# Mutations in a minibinder against ribosomal protein uL16

The site on bacterial large ribosomal subunit protein uL16 posed a problem of mixed chemistry. Aromatic and aliphatic side chains on its strands and loops lay alongside a helix bearing both an acidic and a basic residue. A binder had to cover the nonpolar surface while accommodating opposite charges and backbone polar groups. All structures and outcomes described here were computed, and none was measured.

Target sequence: MALAPARTKYRKSQKGSRKGNAKRGNTISFGEFGLQSLTRGPMTGQQIEAARVTISRHLKRKGKLWIRVFPHKPITKKPAETRMGSGKGPVEYYVAQIKPGAVLFELAGVPVSVAKEAFRLADAKLPFHCRFIVREGTAV

Starting sequence of the 67-residue minibinder: QKISEGMFMYLKWNAEAMSEEELVREARKRGYSEEEARKVARFLKEAVKKGEDYPSEELYKIYQEQQ

A model of the two together, with the target as the first chain:
Amino acid sequence: MALAPARTKYRKSQKGSRKGNAKRGNTISFGEFGLQSLTRGPMTGQQIEAARVTISRHLKRKGKLWIRVFPHKPITKKPAETRMGSGKGPVEYYVAQIKPGAVLFELAGVPVSVAKEAFRLADAKLPFHCRFIVREGTAV
Amino acid sequence: QKISEGMFMYLKWNAEAMSEEELVREARKRGYSEEEARKVARFLKEAVKKGEDYPSEELYKIYQEQQ
């Protein structure tokens, strides 16, 4: 039997375009060091704030910290017997939608060891698996 | 169009490290008018200058009350 109809390759899988990895904010733009998410999910504004405070406290106000994530999506709280759209409840909190590759935080003006530890502590407050990255062109 | 709480928090978190123009640019990228973006950015830069340490939610309420 000839396999001439190898079009069963169907499409060899075009998967990446549907959910996609981060296309923006996937590289360091402001600082020297970054905390980059390797996983996907919602990040609440409270989680961002907690991580921010943790980093800032570790740095003792030295250096600079940039937050690269934006909690744009409002989440409402509705009772179980929710009405239809006309009964929309108040916003309870906001989330950022994180894609793999997204840079969450950036640091500059501190030693690399300090930045790594600050990010380790912040990552512990987050539901993501993250890695430490260094801006392209940083001298070694 | 009024700035959302989420956008306000984002700008507030960056208000120390970003210039006013950078804050404006960040808001404009999200569809806010130059007027609204600049009002928020100036408010936040003034708060940083005064050393105000309000939680983001409280500072947002103060901003809204001044509008």

In the starting model, the binder's first helix supplied most of the interface. Its E5 lay against target Y94, M7 against F70, and Y10 against R68, V69 and F70. Binder W13 packed among target I48, R52, I67 and P71 and hydrogen-bonded to E49, while N14 bonded to the backbone of target I67. Binder A17 and M18 covered target W66, and binder R30 rested on F70. Each mutant was built from, and compared with, the best design then available, called the template.

## M18→F, K29→R and L59→Q

Carrying these mutations, the complex was predicted to be more stable than the starting design. Loop residue F18 packed against target F30 and W66, as methionine had, plausibly offering a better aromatic match. Positions 29 and 59 made no persistent contact. Elsewhere, binder K12 and D53 formed salt bridges with target E49 and R52, respectively, and the binder S56 backbone bonded to E49, while binder Y10 left target R68. No single mutation could be credited, and all three entered the template.

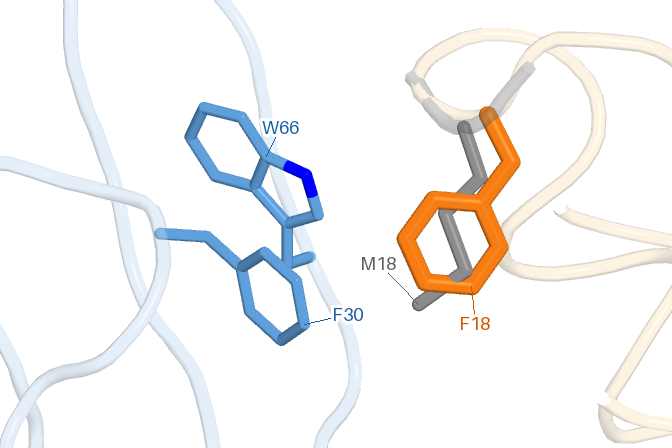
Binder M18→F beside target F30 and W66, with the old side chain in gray, the new one in orange and target residues in blue. Throughout, dashed lines are the polar contacts of just the one model drawn; the text counts only contacts that most of the models share.

## Y10→F

Engineered into the template, Y10→F loosened predicted binding. Phenylalanine in the first helix still packed against target V69 and F70, so the contacts did not explain the loss. As the only group removed, the tyrosine hydroxyl appeared to be useful, and Y10 was retained.

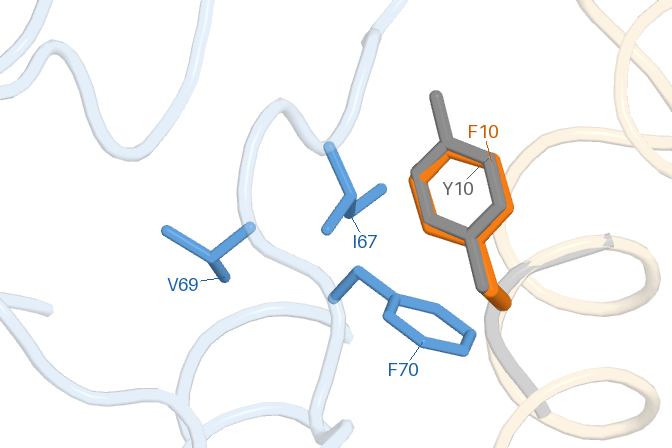
Binder Y10→F with target I67, V69 and F70.

## E5→R, R30→Q and Y54→N

These mutations were followed by a large impairment of computed binding. R5 still lay against target Y94 despite the charge reversal. In the second helix, the shorter Q30 only grazed target F70, where arginine had packed, and N54 lost the tyrosine's faint contact with target E49. Reduced coverage of F70 may have contributed to the mutant's rejection.

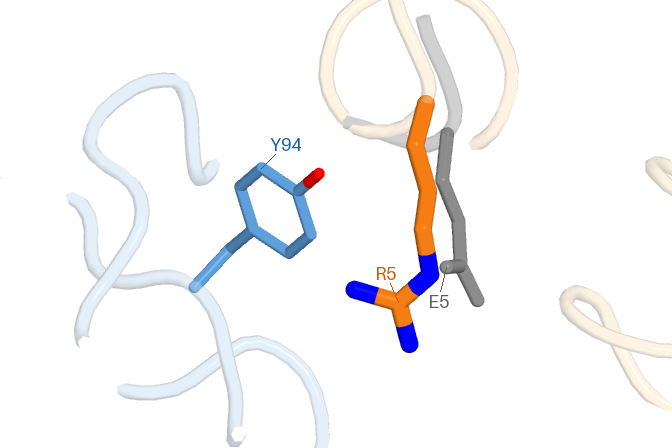
Binder E5→R next to target Y94.

## E5→A, A17→I and R30→I

With these mutations, predicted binding fell far below the template's, and no reliable pose emerged. The original residues had packed against target Y94, W66 and F70, respectively. Shortening positions 5 and 30 may have uncovered aromatic surface, and branched isoleucine may have crowded W66, but these effects could not be separated.

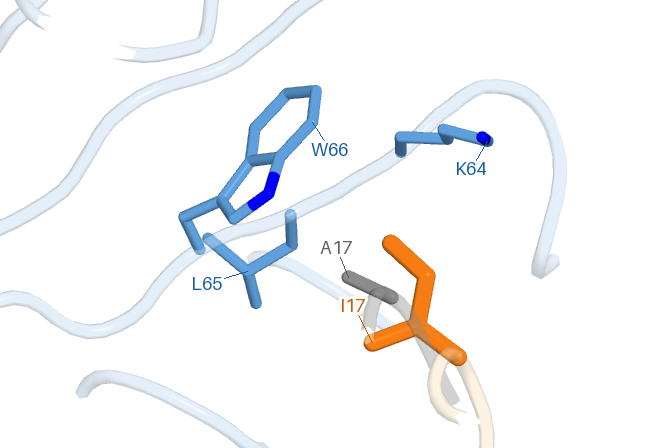
Binder A17→I with target K64, L65 and W66.

## E16→A, E36→V and E57→R

The complex carrying these mutations appeared more stable in the model than the template. E57, in the fourth helix, had made no steady contact, whereas R57 hydrogen-bonded to the backbone of target V91 and E92. Arginine's long reach and donor groups suit backbone carbonyls. Binder E5 also gained a hydrogen bond to target Y94.

Positions 16 and 36 stayed off the interface, although removing acidic groups might have favored association with this basic target. All three mutations were carried forward.

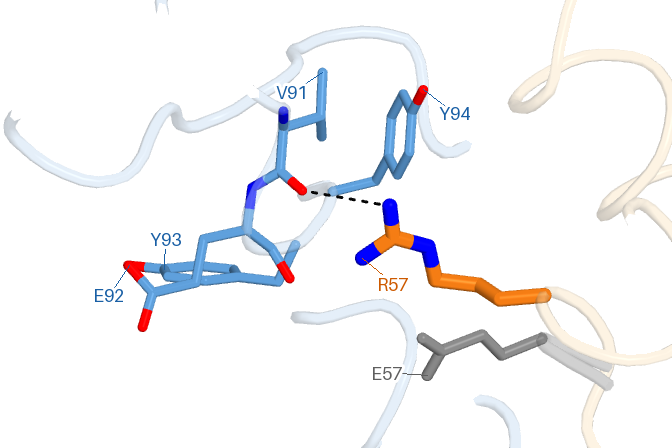
Binder E57→R beside target V91, E92, Y93 and Y94.

## M7→I, N14→G and F18→D

Introducing these mutations greatly loosened predicted binding and left the pose uncertain. In the template, M7 had packed on target F70, N14 had bonded to the I67 backbone, and F18 had covered target F30 and W66. Glycine lacks the amide for that bond, and aspartate is a poor partner for aromatic faces, so several causes were plausible.

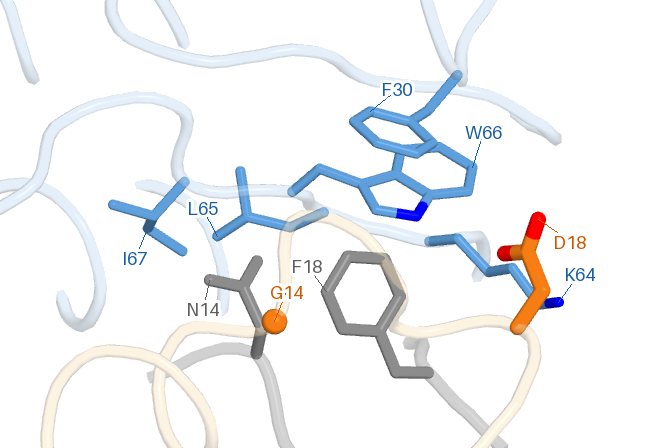
Binder N14→G and F18→D, overlaid on the template pose, with target F30, W66 and I67.

## E58→K

The binder was changed by E58→K alone, and predicted binding was severely impaired. Neither side chain at this fourth-helix position made steady target contact. Nevertheless, binder E5 lost its hydrogen bond to target Y94, and binder K12 moved away from target E49 and R52, losing its salt bridge. Binder Y54 now packed on R52. The effect seemed indirect, perhaps through the binder's internal charge balance, and showed that added positive charge was not generally helpful.

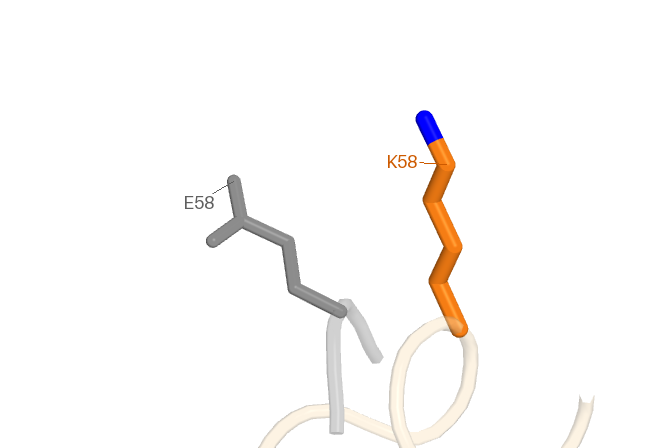
Binder E58→K, with the template overlaid on the mutant pose and no target residue near enough to draw.

## F18→M, E26→Q and Y54→L

Computed binding was sharply down for this mutant relative to the template. M18 still packed against target F30 and W66, Q26 brushed F30, and L54 lost the marginal contact with target E49. Binder Y10 regained target R68, but the bonds from binder E5 to Y94 and K12 to E49 disappeared. This partial return to the starting contacts was consistent with a preference for F18, without isolating it.

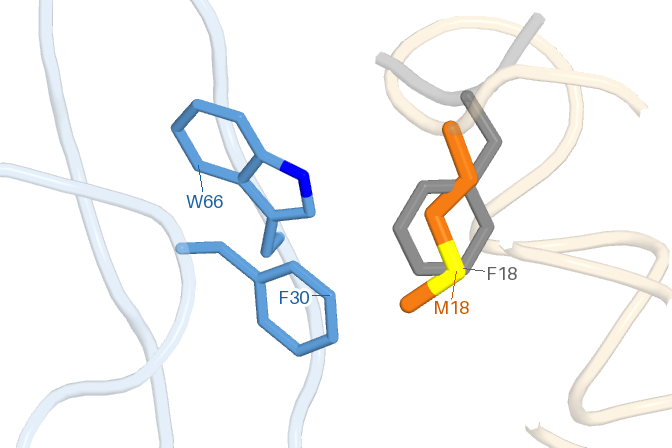
Binder F18→M with target F30 and W66.

## Y10→F, F18→I and S56→Q

With these mutations, the modelled complex appeared far less stable than the template and had no dependable pose. Y10→F had already been unfavorable alone. In addition, isoleucine replaced the flat ring against target F30 and W66, and glutamine enlarged a residue that had bonded to target E49 through both backbone and side chain. Either might have deepened the loss.

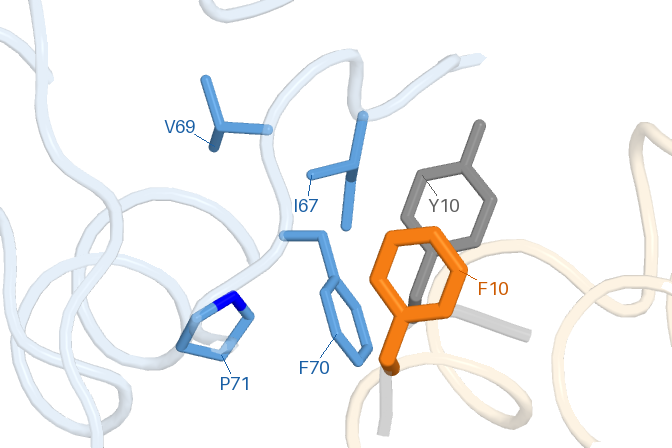
Binder Y10→F with target I67, V69, F70 and P71.

## S56→A

Engineered into the template, S56→A tightened predicted binding. Alanine gave up the side-chain hydrogen bond to target E49 but kept the backbone bond, and binder W13 gained packing against E49. The hydroxyl was therefore dispensable. Alanine may have stabilized the fourth helix or let E49 settle against the tryptophan. This mutant became the template.

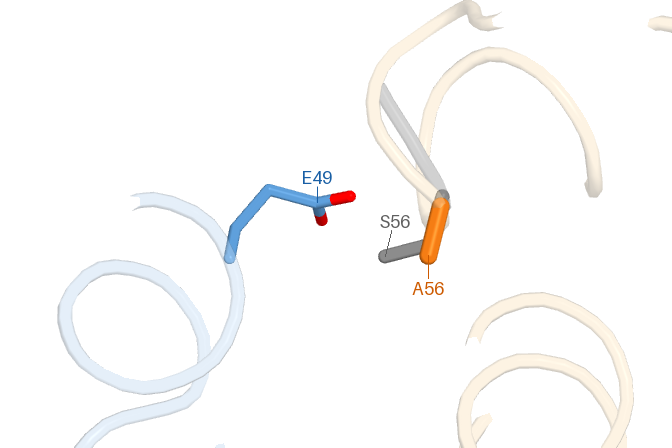
Binder S56→A next to target E49.

## G6→Y, F18→I and R57→V

A large impairment of predicted binding followed these mutations, and the binder could not be placed with confidence. G6, in the first helix, had lightly touched target F70, P71 and Y94, probably leaving little room for tyrosine. Valine could not reproduce the bonds from R57 to the target V91 and E92 backbone, and I18 again removed the ring facing target F30 and W66.

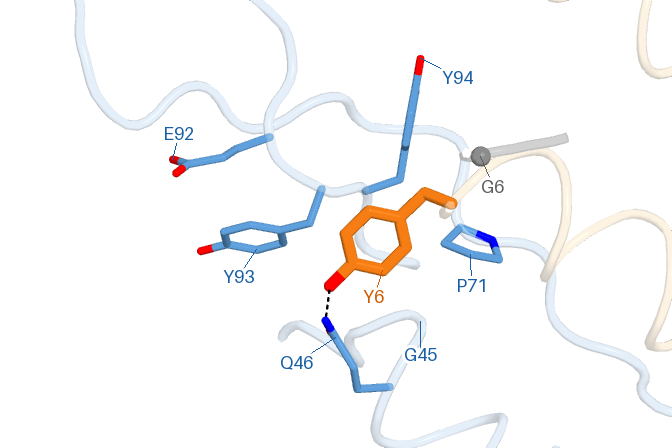
Binder G6→Y among target residues including P71, Y93 and Y94.

## E5→L, K12→D and R30→K

These mutations sent predicted binding far below the template's, with no trustworthy pose. K12 had formed a salt bridge with target E49 while lying near the like-charged R52; aspartate would instead be expected to repel E49. Leucine could not replace the E5 hydrogen bond to target Y94, and lysine lacked the flat guanidinium group that R30 could offer target F70.

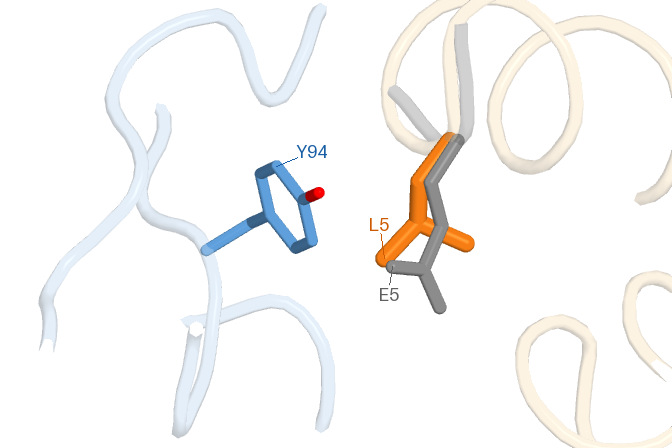
Binder E5→L, overlaid on the template pose, beside target Y94.

## N14→G, R29→L and R30→G

Carrying these mutations, the complex was computed to be much less stable, and the binder adopted a different pose. G14 lost target I67 and only skimmed P5 and Y10 of the target. G30 left target F70 for a backbone-to-backbone hydrogen bond with V91, while position 29 remained out of contact. Removing both interface side chains, and adding glycine's flexibility to the helices, probably undermined the original arrangement.

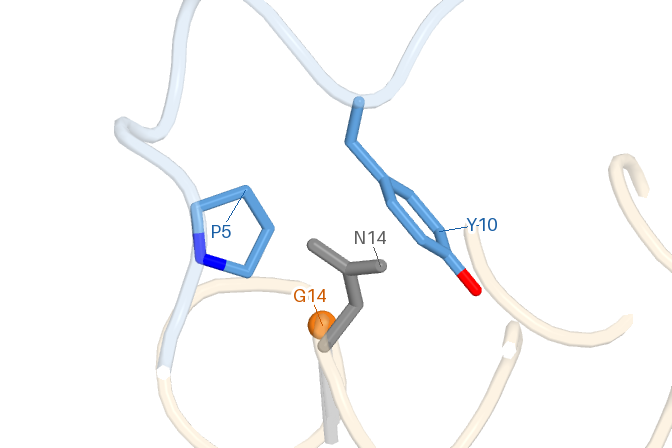
Binder N14→G, with the template overlaid on the mutant pose, near target P5 and Y10.

## G6→W, W13→Y and N14→R

Placed in the template, these mutations markedly loosened predicted binding, and no pose was well defined. W13 had packed among target G45, I48, E49, R52, I67 and P71 while hydrogen-bonding to E49, a role the smaller tyrosine might not fill. Tryptophan at the confined position 6, or arginine replacing the short N14 link to target I67, could equally have been responsible.

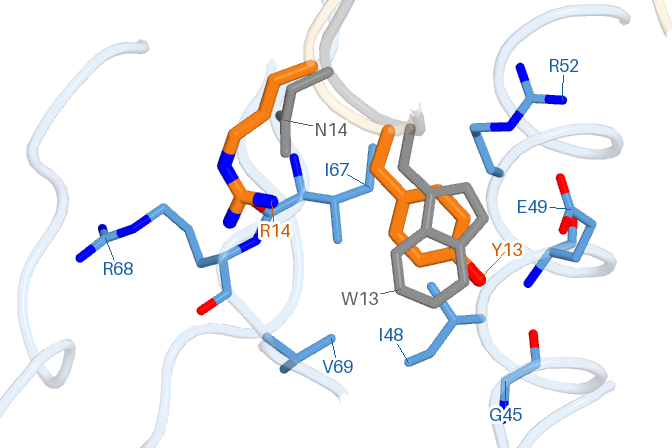
Binder W13→Y and N14→R, overlaid on the template pose, with target residues including I48, E49, R52 and I67.

## E5→L, A16→E and Y54→L

The predicted consequence of these mutations was impaired binding. L5 preserved packing on target Y94 but lost the hydrogen bond. Position 16 stayed out of contact, and L54 grazed target E49 as tyrosine had. Binder W13 also lost its bond to E49, and binder R57 its bond to target V91. Packing thus largely survived, which suggested that the polar interactions added something of their own.

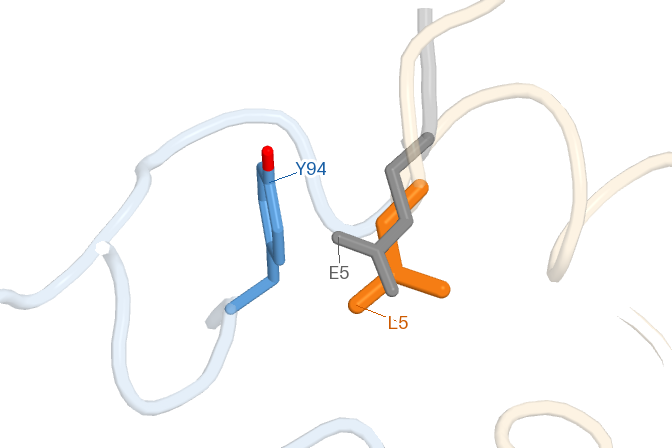
Binder E5→L against target Y94.

## R29→N

With R29→N on the binder, predicted binding was essentially flat. Neither residue at this second-helix position held a contact with the target, consistent with a tolerant site. The template kept R29.

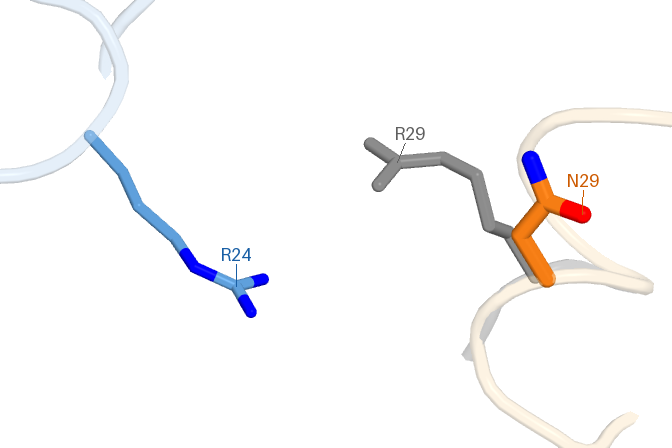
Binder R29→N with target R24.

## R57→Y

The complex carrying R57→Y appeared far less stable in the model than the template. Tyrosine made no steady contact, and the bonds to the target V91 and E92 backbone were lost. Binder D53 switched its salt bridge from target R52 to R61, binder K12 moved away from R52, and binder W13 no longer packed on target E49. This single mutation supported a role for R57 in holding the interface in register.

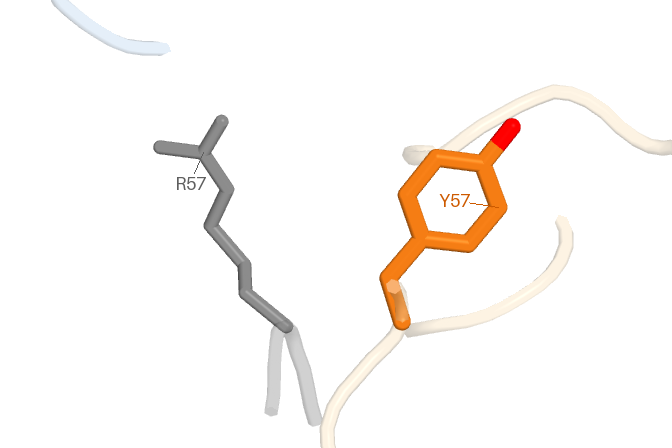
Binder R57→Y, with the template overlaid on the mutant pose and no target residue within drawing range.

## E5→M, N14→A and A17→G

Engineered into the template, these mutations greatly weakened predicted binding and left the binder's placement unresolved. They removed the groups that had bonded to target Y94 and the I67 backbone, along with the methyl group resting on target W66. Glycine may also have destabilized the first helix. The mutant was not retained.

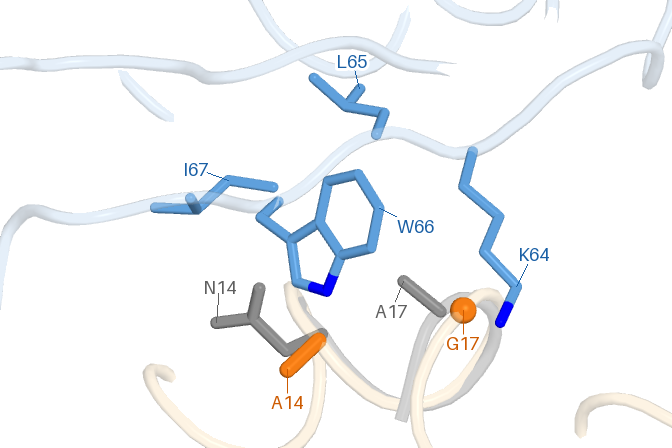
Binder N14→A and A17→G, overlaid on the template pose, with target K64, L65, W66 and I67.

## The resulting design

The best design was the template established by S56→A, which also carried E16→A, M18→F, K29→R, E36→V, E57→R and L59→Q. Its predicted binding was far better than that of the starting design, and its interface was modelled with confidence.

Final sequence: QKISEGMFMYLKWNAAAFSEEELVREARRRGYSEEVARKVARFLKEAVKKGEDYPAREQYKIYQEQQ

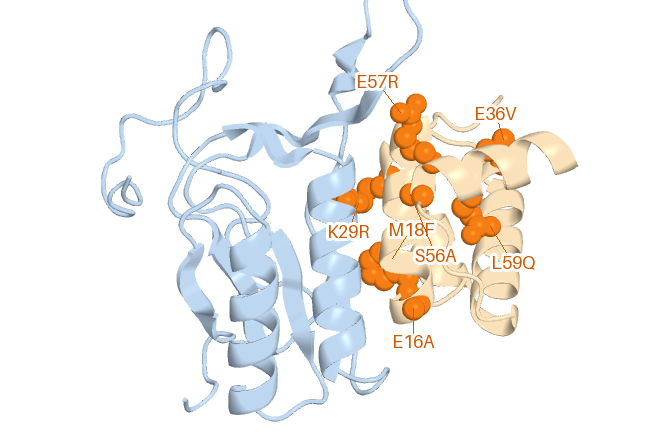
The final complex, with the target in pale blue, the binder in pale orange and side chains differing from the start as orange spheres.

## What the predictions favored at this site

The predictions favored a first helix that covered the target's nonpolar surface. Binder W13 sat centrally among target I48, E49, R52, I67 and P71. Binder M7, Y10 and R30 covered target F70, M9 met P71 and Y94, and a small A17 and aromatic F18 covered W66, with F18 also reaching target F30.

Polar links accompanied this packing: binder E5 to target Y94, N14 to the I67 backbone, K12 and the A56 backbone to E49, D53 to R52, and R57 to the V91 and E92 backbone. Single mutations gave the clearest evidence, favoring tyrosine over phenylalanine at binder position 10, alanine over serine at 56, arginine over tyrosine at 57 and glutamate over lysine at 58. Position 29 tolerated asparagine.

Combined mutations argued, less specifically, against bulk at binder position 6, acidic residues at 12 or 18, isoleucine at 18, and replacement of E5, W13, N14, A17, R30 or Y54. Overall, the predictions favored close aromatic packing supported by well-placed hydrogen bonds, with caution about charge reversals even at positions that did not touch the target.